The target is a DUF222 domain-containing protein from Bacteroidota, and the sequence used here may be just one of its domains. The site is mostly helical, with loops at its edges, and the binder is a 121-residue nanobody.

Target sequence: MSGVNTTLSKAEADGLVLALDRTEVLAATVAQLRKDLDLGEADLPLPAVSNAAFESLRAHVLHALERWQRIGSTGLSRAINRVDLTERMVDAAMSRGGFSELAGMMVLRCLQKVLLRKHFAQKG

Starting nanobody: QVQLVESGGGLVQAGGSLRLSCAASGRLSGLTALGWFRQAPGKEREFVAVVLWSDNLTDYAHSVKGRFTISRDNAKNTVYLQMNSLKPEDTAVYYCAVGDILSVDDDDFYWGQGTQVTVSS

Backbone model:
């Protein structure tokens, strides 16, 4: 609450990943990722609900980040802005594990957006 | 126990502005998001805006997007709703609420008592 760190703790990240066990959350997260990253179904397929779902999404996002860097696309900067990542969050991810860590953070951020909307929109 | 105290409501002319405050106290551990809802007489309570406690991730109801801005001051455990370009249809009792976005249980929400906003035409 006070002294907030904008980087997720391991416990917070693990809690978010467990939410992907819910079919509607997984589907909404994939839809959010496709929208924010401008990816189609072929680039980011919907995985089965499983303990591997997060890693599947991270791997596909990672592939897109690497492609954009290789071809000099502006896709990376657009994705960062659209998923609402701060410069501090990006710097932390890149220091910790490069594009692999950044891809995971993008998945988790879209998952946060989905949960925020679903939890509060249902309380009307 | 969690307490939420809203303030800043009042009477304002259409096109005007108002800023609501929600001060949170008590046992806040494990609560991740704080937001605003509103209820007009005879209508269901509806979502207005929400912000994550830990950073500035926000969401808004379509009807208020671009006119309302939610923000937080974590040092004061306070969340604000800046309401601009107010319309008569914004007239309602505004409620602050706090919850955990990871919870699947409807009982994890805490509500304030509400503050009246009246927008005259």
């Amino acid at each position: 609450m006070s002294g907030v760190n904008t980087t997720l703790s391991k416990a917070e990240a693990d809690g978010l990943v467990l939410a992907l066990d819910r079919t509607e959350v997984l589907a909404a997260t994939v839809a959010q990722l496709r929208k924010d990253l401008d990816l189609g179904e072929a680039d980011l397929p919907l995985p089965a609900v499983s303990n591997a779902a997060f890693e599947s999404l991270r791997a596909h996002v990672l592939h897109a980040l690497e492609r954009w860097q290789r071809i000099g696309s502006t896709g990376l900067s657009r994705a960062i802005n659209r998923v609402d990542l701060t410069e501090r969050m990006v710097d932390a991810a890149m220091s910790r594990g490069g594009f692999s860590e950044l891809a995971g953070m993008m998945v988790l951020r879209c998952l946060q957006k989905v949960l925020l909307r679903k939890h509060f929109a249902q309380k009307g | 126990q969690v307490q939420l105290v809203e303030s800043g409501g009042g009477l304002v002319q259409a096109g005007g502005s108002l800023r609501l405050s929600c001060a949170a106290s008590g046992r806040l551990s494990g609560l991740t998001a704080l937001g605003w809802f509103r209820q007009a007489p005879g209508k269901e309570r509806e979502f207005v805006a929400v912000v994550l406690w830990s950073d500035n991730l926000t969401d808004y109801a379509h009807s208020v997007k671009g006119r309302f801005t939610i923000s937080r001051d974590n040092a004061k455990n306070t969340v604000y709703l800046q309401m601009n370009s107010l319309k008569p249809e914004d007239t309602a009792v505004y409620y602050c609420a706090v919850g955990d976005i990871l919870s699947v249980d409807d009982d994890d929400f805490y509500w304030g008592q509400g503050t009246q906003v009246t927008v005259s035409s």

Both chains are numbered sequentially, without an antibody numbering scheme. Every structure and binding effect below is a model prediction, and none is an experimental finding.

At the outset, nanobody residues Ala33, Phe37, Phe47, Val50 and Phe109 gather around target Phe120. Of the nanobody's three binding loops, CDR2 covers target Leu116 and forms salt bridges with Arg109 and Arg117, while the CDR3 backbone hydrogen-bonds to His119. All replacements are in the nanobody, and each mutant is compared with the template, the best design so far.

## Val104Thr and Phe109Ala

The Val104Thr, Phe109Ala mutant is predicted to bind far less strongly. Phe109 in CDR3 lies against target His119, Phe120 and Lys123, whereas alanine reaches only Lys123. Framework Phe47 also loses contact with Phe120, and Thr104 gives up valine's contact with target Arg22. Poorer coverage of Phe120 is a plausible cause, though this pair cannot separate the replacements. The template stays.

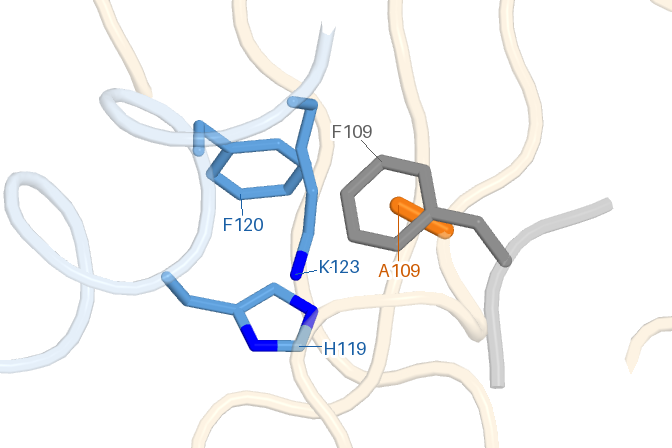
Phe109Ala beside target His119, Phe120 and Lys123, with the old side chain gray, the new one orange and target residues blue. These views use one predicted model apiece and draw its polar contacts as dashes; the text goes by what most predictions agree on, which may be fewer bonds.

## Val104Thr

After Val104Thr alone, the predicted affinity is about the same, and the template is unchanged. Threonine has valine's shape but is more polar, and it no longer rests on target Arg22. That contact appears dispensable, which points to Phe109Ala as the main source of the previous loss.

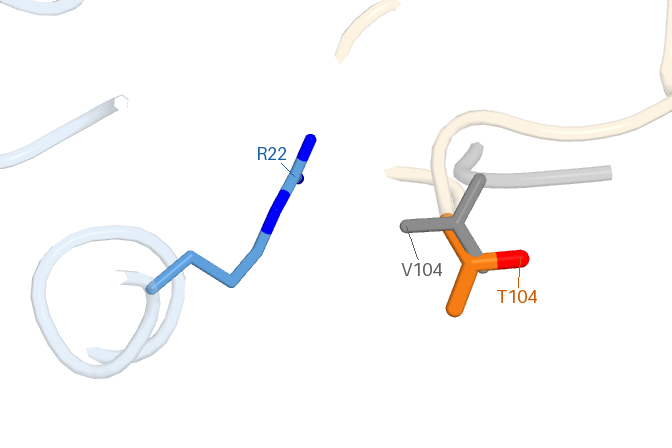
Val104Thr beside target Arg22.

## Ala33His and Ser103Thr

The computed outcome of Ala33His with Ser103Thr is a large loss of target engagement. Ala33 in CDR1 sits against target Phe120, and the Ser103 backbone bonds to His119. The mutant cannot be placed reliably on the target, so its contacts are unknown. A polar ring or an added branch might disturb this patch, and neither replacement is kept.

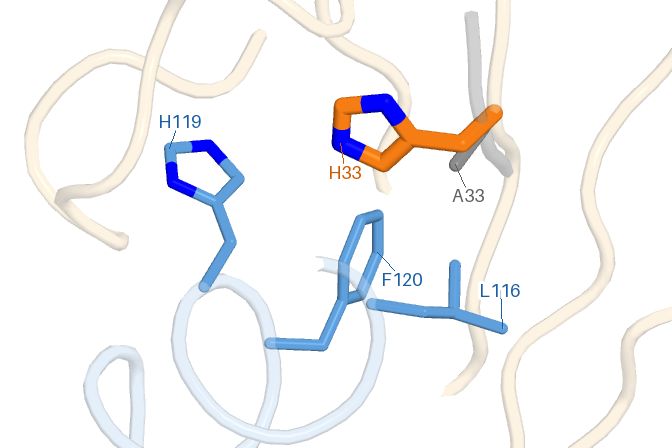
Ala33His laid onto the template's pose, with target Leu116, His119 and Phe120.

## Val50Pro and Ala97Glu

The Val50Pro, Ala97Glu mutant is expected to bind much less strongly and is dropped. Val50 contacts target Leu116 and Phe120, while Ala97 only grazes Phe120. No dependable complex emerges. Proline may distort the strand at the base of CDR2, or glutamate may bring a charge too near a hydrophobic surface.

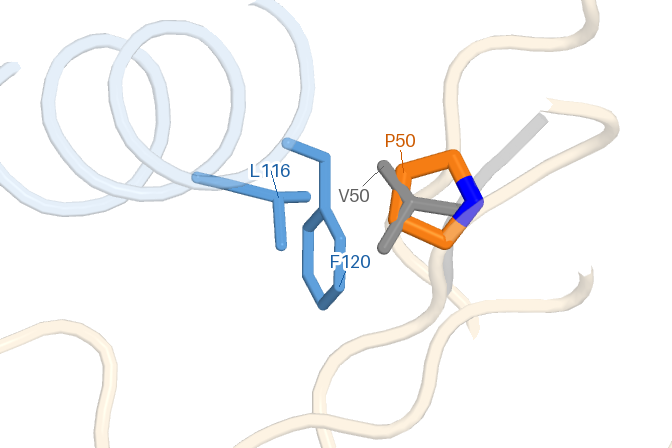
Val50Pro with target Leu116 and Phe120.

## Phe109Tyr

After Phe109Tyr, the modelled affinity is lower, so phenylalanine stays. Both rings touch target His119, Phe120 and Lys123, leaving the loss unexplained by contacts. Perhaps the added hydroxyl is costly to accommodate here.

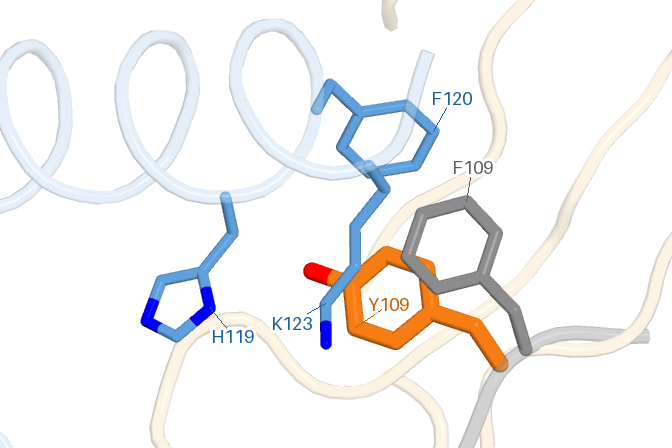
Phe109Tyr with target His119, Phe120 and Lys123.

## Asp106Glu

Asp106Glu brings essentially no change in predicted engagement. Asp106 in CDR3 bonds through its backbone to target Lys123. The longer glutamate instead forms salt bridges with target Arg22 and Lys118 and leans on His119. Meanwhile, nanobody Phe37, Val104 and Phe109 lose their respective contacts with Lys123, Arg22 and His119. Gains and losses seem to cancel, and the template stands.

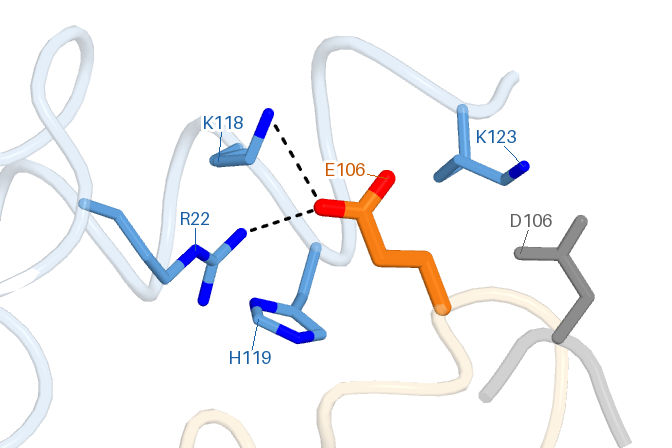
Asp106Glu with target Arg22, Lys118, His119 and Lys123.

## Leu34Phe and Gly35Tyr

The Leu34Phe, Gly35Tyr mutant is predicted to bind far more weakly and is set aside. Both original CDR1 residues make only marginal contact with target Phe120, and the mutant has no trustworthy placement. Two added rings may crowd the nanobody's own structure or the space that receives Phe120.

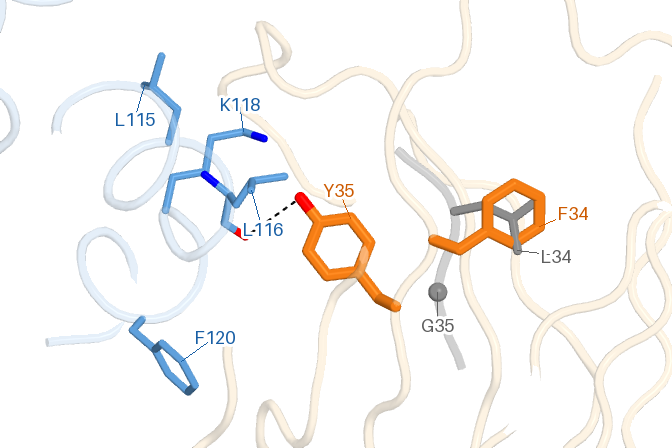
Leu34Phe and Gly35Tyr with target Leu115, Leu116, Lys118 and Phe120.

## Leu34Tyr and Leu52Ile

After Leu34Tyr and Leu52Ile, the computed affinity is much lower, and neither is retained. Leu34 is at the fringe of target Phe120, while Leu52 in CDR2 rests on target Gln112 and Leu116. The new complex is too uncertain to interpret. An aromatic residue at 34 again accompanies a large loss, but isoleucine's different branching at 52 could also contribute.

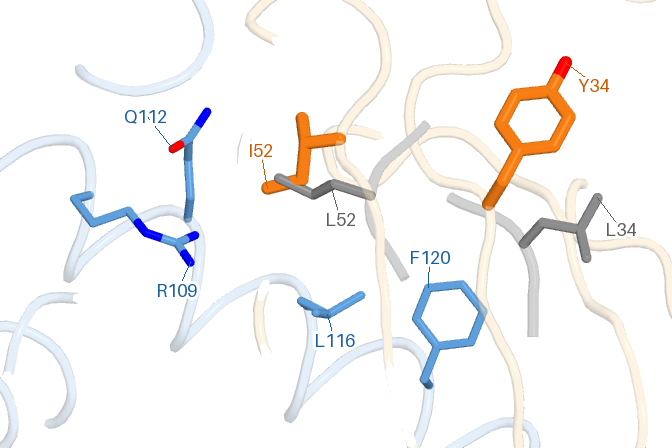
Leu34Tyr and Leu52Ile with target Arg109, Gln112, Leu116 and Phe120.

## Leu34Ile and Thr58Ser

The predicted outcome of Leu34Ile with Thr58Ser is an improvement in engagement, and this mutant becomes the template. Like their predecessors, Ile34 only brushes target Phe120 and Ser58 only brushes Leu116. Elsewhere, nanobody Asp106 gains packing against target Lys123. These contacts explain little; either conservative replacement might adjust how the loops are supported.

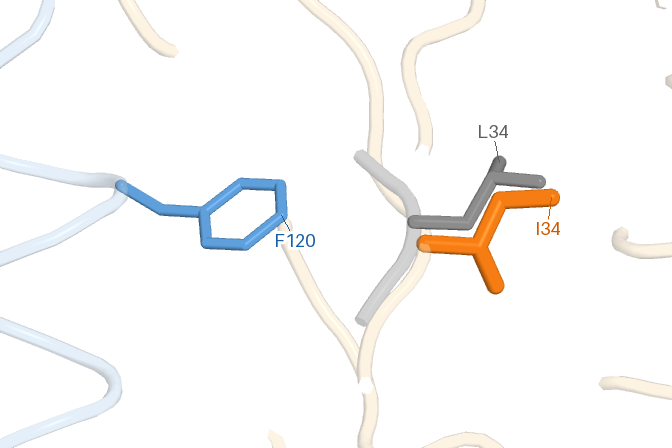
Leu34Ile with target Phe120.

## Gly99Ile

The Gly99Ile mutant is expected to bind more strongly and is the new template. Glycine in CDR3 scarcely reaches target Phe120, whereas isoleucine lies against both His119 and Phe120, plausibly filling a gap with nonpolar surface.

CDR1 also engages: the Gly30 backbone bonds to target Glu12, and Leu31 contacts Glu12 and Leu16. The gains apparently outweigh losing the backbone bond from nanobody Asp100 to His119 and the packing of Phe47 and Asp106 on target Ala121 and Lys123, respectively.

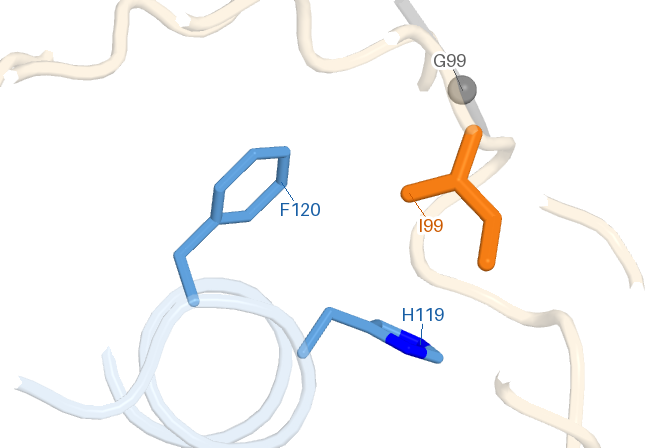
Gly99Ile with target His119 and Phe120.

## Ser54Tyr and Ile101Leu

After Ser54Tyr and Ile101Leu, the modelled affinity is about the same, and the template is kept. Ser54 skims target Gly3, Asn5, Leu8 and Gln112, while tyrosine skims only Thr7. Leu101 preserves isoleucine's contacts with target Gln112, Leu115 and Leu116 and its backbone bond to His119, suggesting that either isomer fits. Nanobody Asp59 loses its salt bridge to Arg117, and Asp106 a hydrogen bond to His119, without evident net cost.

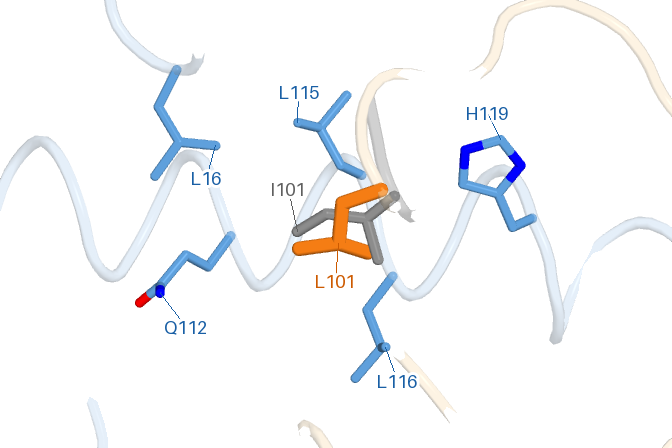
Ile101Leu with target Leu16, Gln112, Leu115, Leu116 and His119.

## Leu31Asn

Leu31Asn produces no appreciable change in computed engagement, so the template stays. Leucine lies against target Glu12 and Leu16, whereas asparagine hydrogen-bonds to the Glu12 backbone. Trading nonpolar contact for a polar bond appears roughly even here.

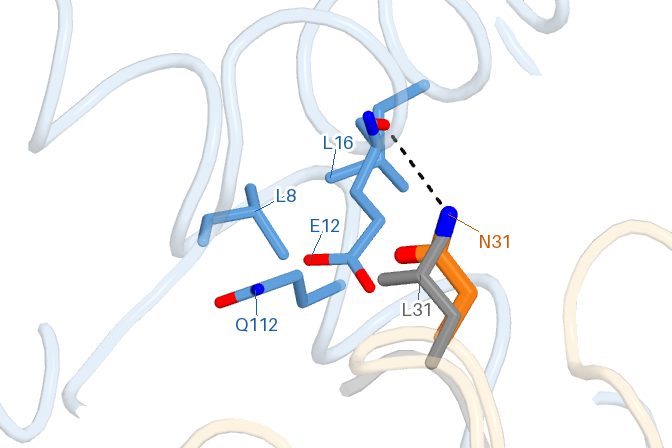
Leu31Asn with target Leu8, Glu12, Leu16 and Gln112.

## Ser54Asp and Leu102Phe

The Ser54Asp, Leu102Phe mutant is predicted to bind far less strongly and is discarded. Leu102 in CDR3 fits against a target helix at Gly15 and Leu16. Phenylalanine leaves that patch and only grazes Arg22 and Leu115, while Asp54 has no lasting contact. The rigid ring may fit poorly over the glycine, though the new charge at 54 could share the blame.

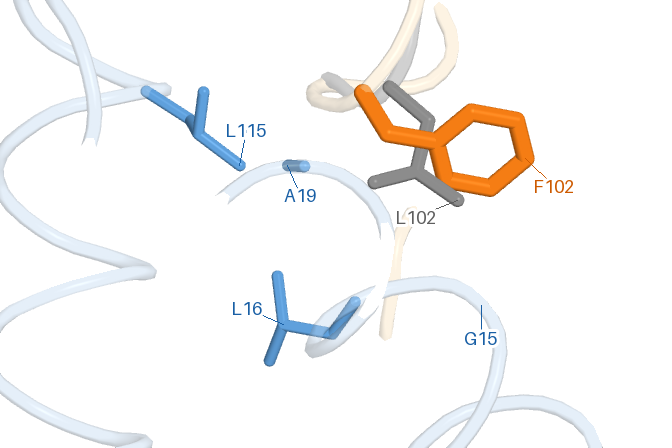
Leu102Phe with target Gly15, Leu16, Ala19 and Leu115.

## Asp55Leu

After Asp55Leu, the expected affinity is lower, so aspartate remains. Its salt bridge from CDR2 to target Arg109 gives way to a hydrogen bond from the leucine backbone. That bond apparently cannot make up for the lost charge pairing.

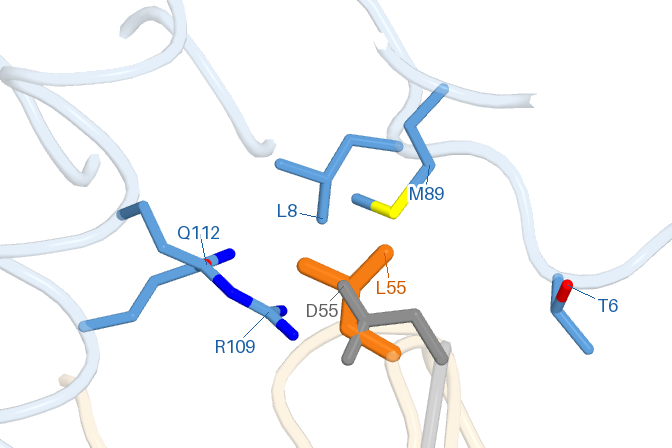
Asp55Leu with target Thr6, Leu8, Met89, Arg109 and Gln112.

## Gly30Tyr

The modelled outcome of Gly30Tyr is a loss of engagement, and glycine stays. Tyrosine keeps the backbone bond to target Glu12, adds a bond to the Thr6 backbone, and spreads over Thr6, Thr7, Leu8 and Glu12. These richer contacts do not explain the loss. Glycine may permit a CDR1 conformation that tyrosine strains.

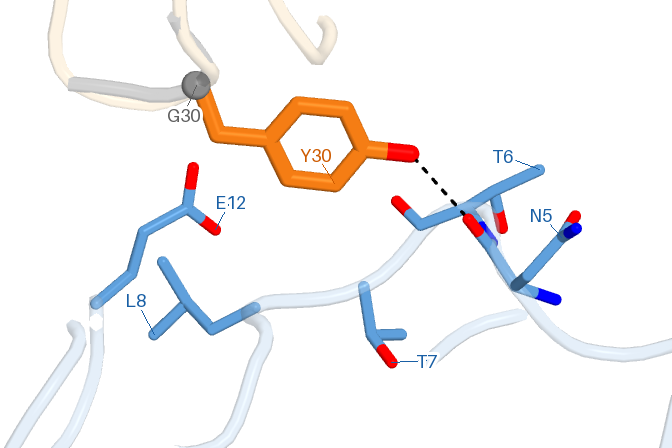
Gly30Tyr with target Asn5, Thr6, Thr7, Leu8 and Glu12.

## Leu31Asn and Asn56Gly

The Leu31Asn, Asn56Gly mutant is predicted to bind more strongly and becomes the template. Asn31 again exchanges packing for a bond to the target Glu12 backbone. Neither residue at 56 holds a target contact, and nearby Leu57 and Asp59 let go of target Gln112 and Arg117, respectively. Since Leu31Asn alone is neutral on the same template, the gain seems to need Asn56Gly, by itself or in combination. The contacts offer no reason, but glycine may relax the CDR2 turn.

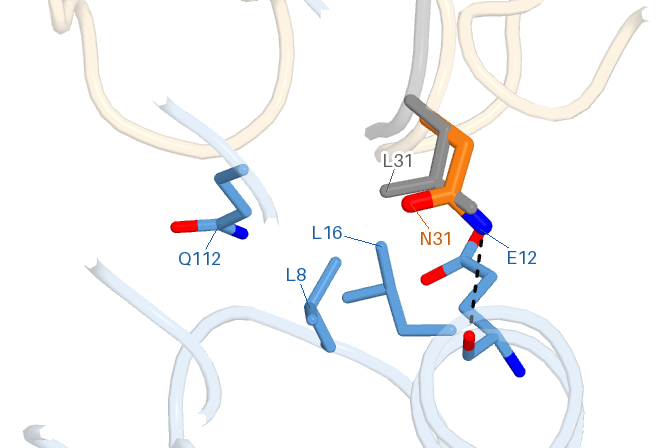
Leu31Asn beside target Leu8, Glu12, Leu16 and Gln112.

## Ala33Leu and Phe109Leu

After Ala33Leu and Phe109Leu, the computed affinity is about the same, and neither is carried forward. Leu109 loses the ring's contacts with target His119, Phe120 and Lys123. Leu33, however, reaches target Leu116 and His119 as well as Phe120, and nanobody Asn31 and Leu57 gain packing on Glu12 and Gln112, respectively. Added coverage from position 33 may compensate for what 109 gives up.

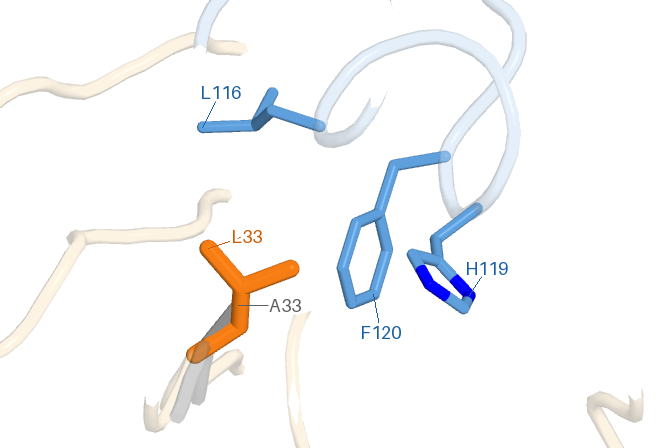
Ala33Leu with target Leu116, His119 and Phe120.

## What the target wants

The best design carries Leu31Asn, Leu34Ile, Asn56Gly, Thr58Ser and Gly99Ile. It is predicted to bind far better than the starting nanobody, with a confidently modelled interface.

Final nanobody: QVQLVESGGGLVQAGGSLRLSCAASGRLSGNTAIGWFRQAPGKEREFVAVVLWSDGLSDYAHSVKGRFTISRDNAKNTVYLQMNSLKPEDTAVYYCAVIDILSVDDDDFYWGQGTQVTVSS

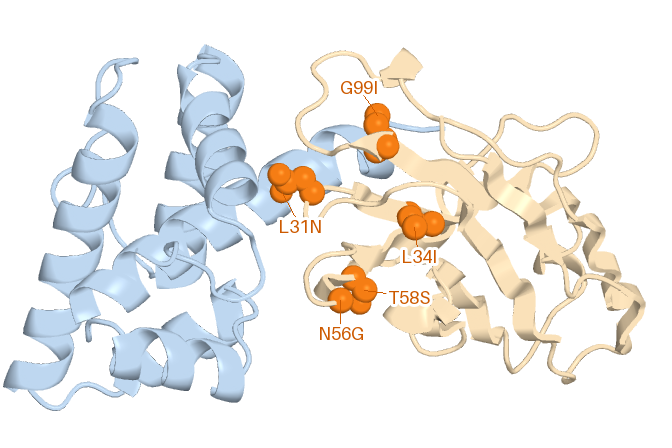
The final complex, with the target pale blue, the nanobody pale orange and side chains that differ from the start as orange spheres.

The predictions favor a nonpolar enclosure for target Phe120, built from nanobody Ala33, Phe37, Phe47, Val50, Ile99 and Phe109. Beside it, they favor backbone bonds from positions 101 and 103 to target His119, an aliphatic residue at 101, and probably leucine at 102 against target Gly15 and Leu16. Aspartate at 55 suits target Arg109, with nanobody Leu52 and Leu57 packing alongside. Glycine is preferred at 30, near target Glu12, as are the pairs Asn31 with Gly56 and Ile34 with Ser58. Positions 104 and 106 tolerate conservative replacements.

The predictions argue against tyrosine at 30 or 109, removing the charge at 55, and shrinking 109 without compensating nearby. Histidine at 33, aromatics at 34, 35 or 102, proline at 50 and glutamate at 97 are also suspect, although each appears only alongside another replacement.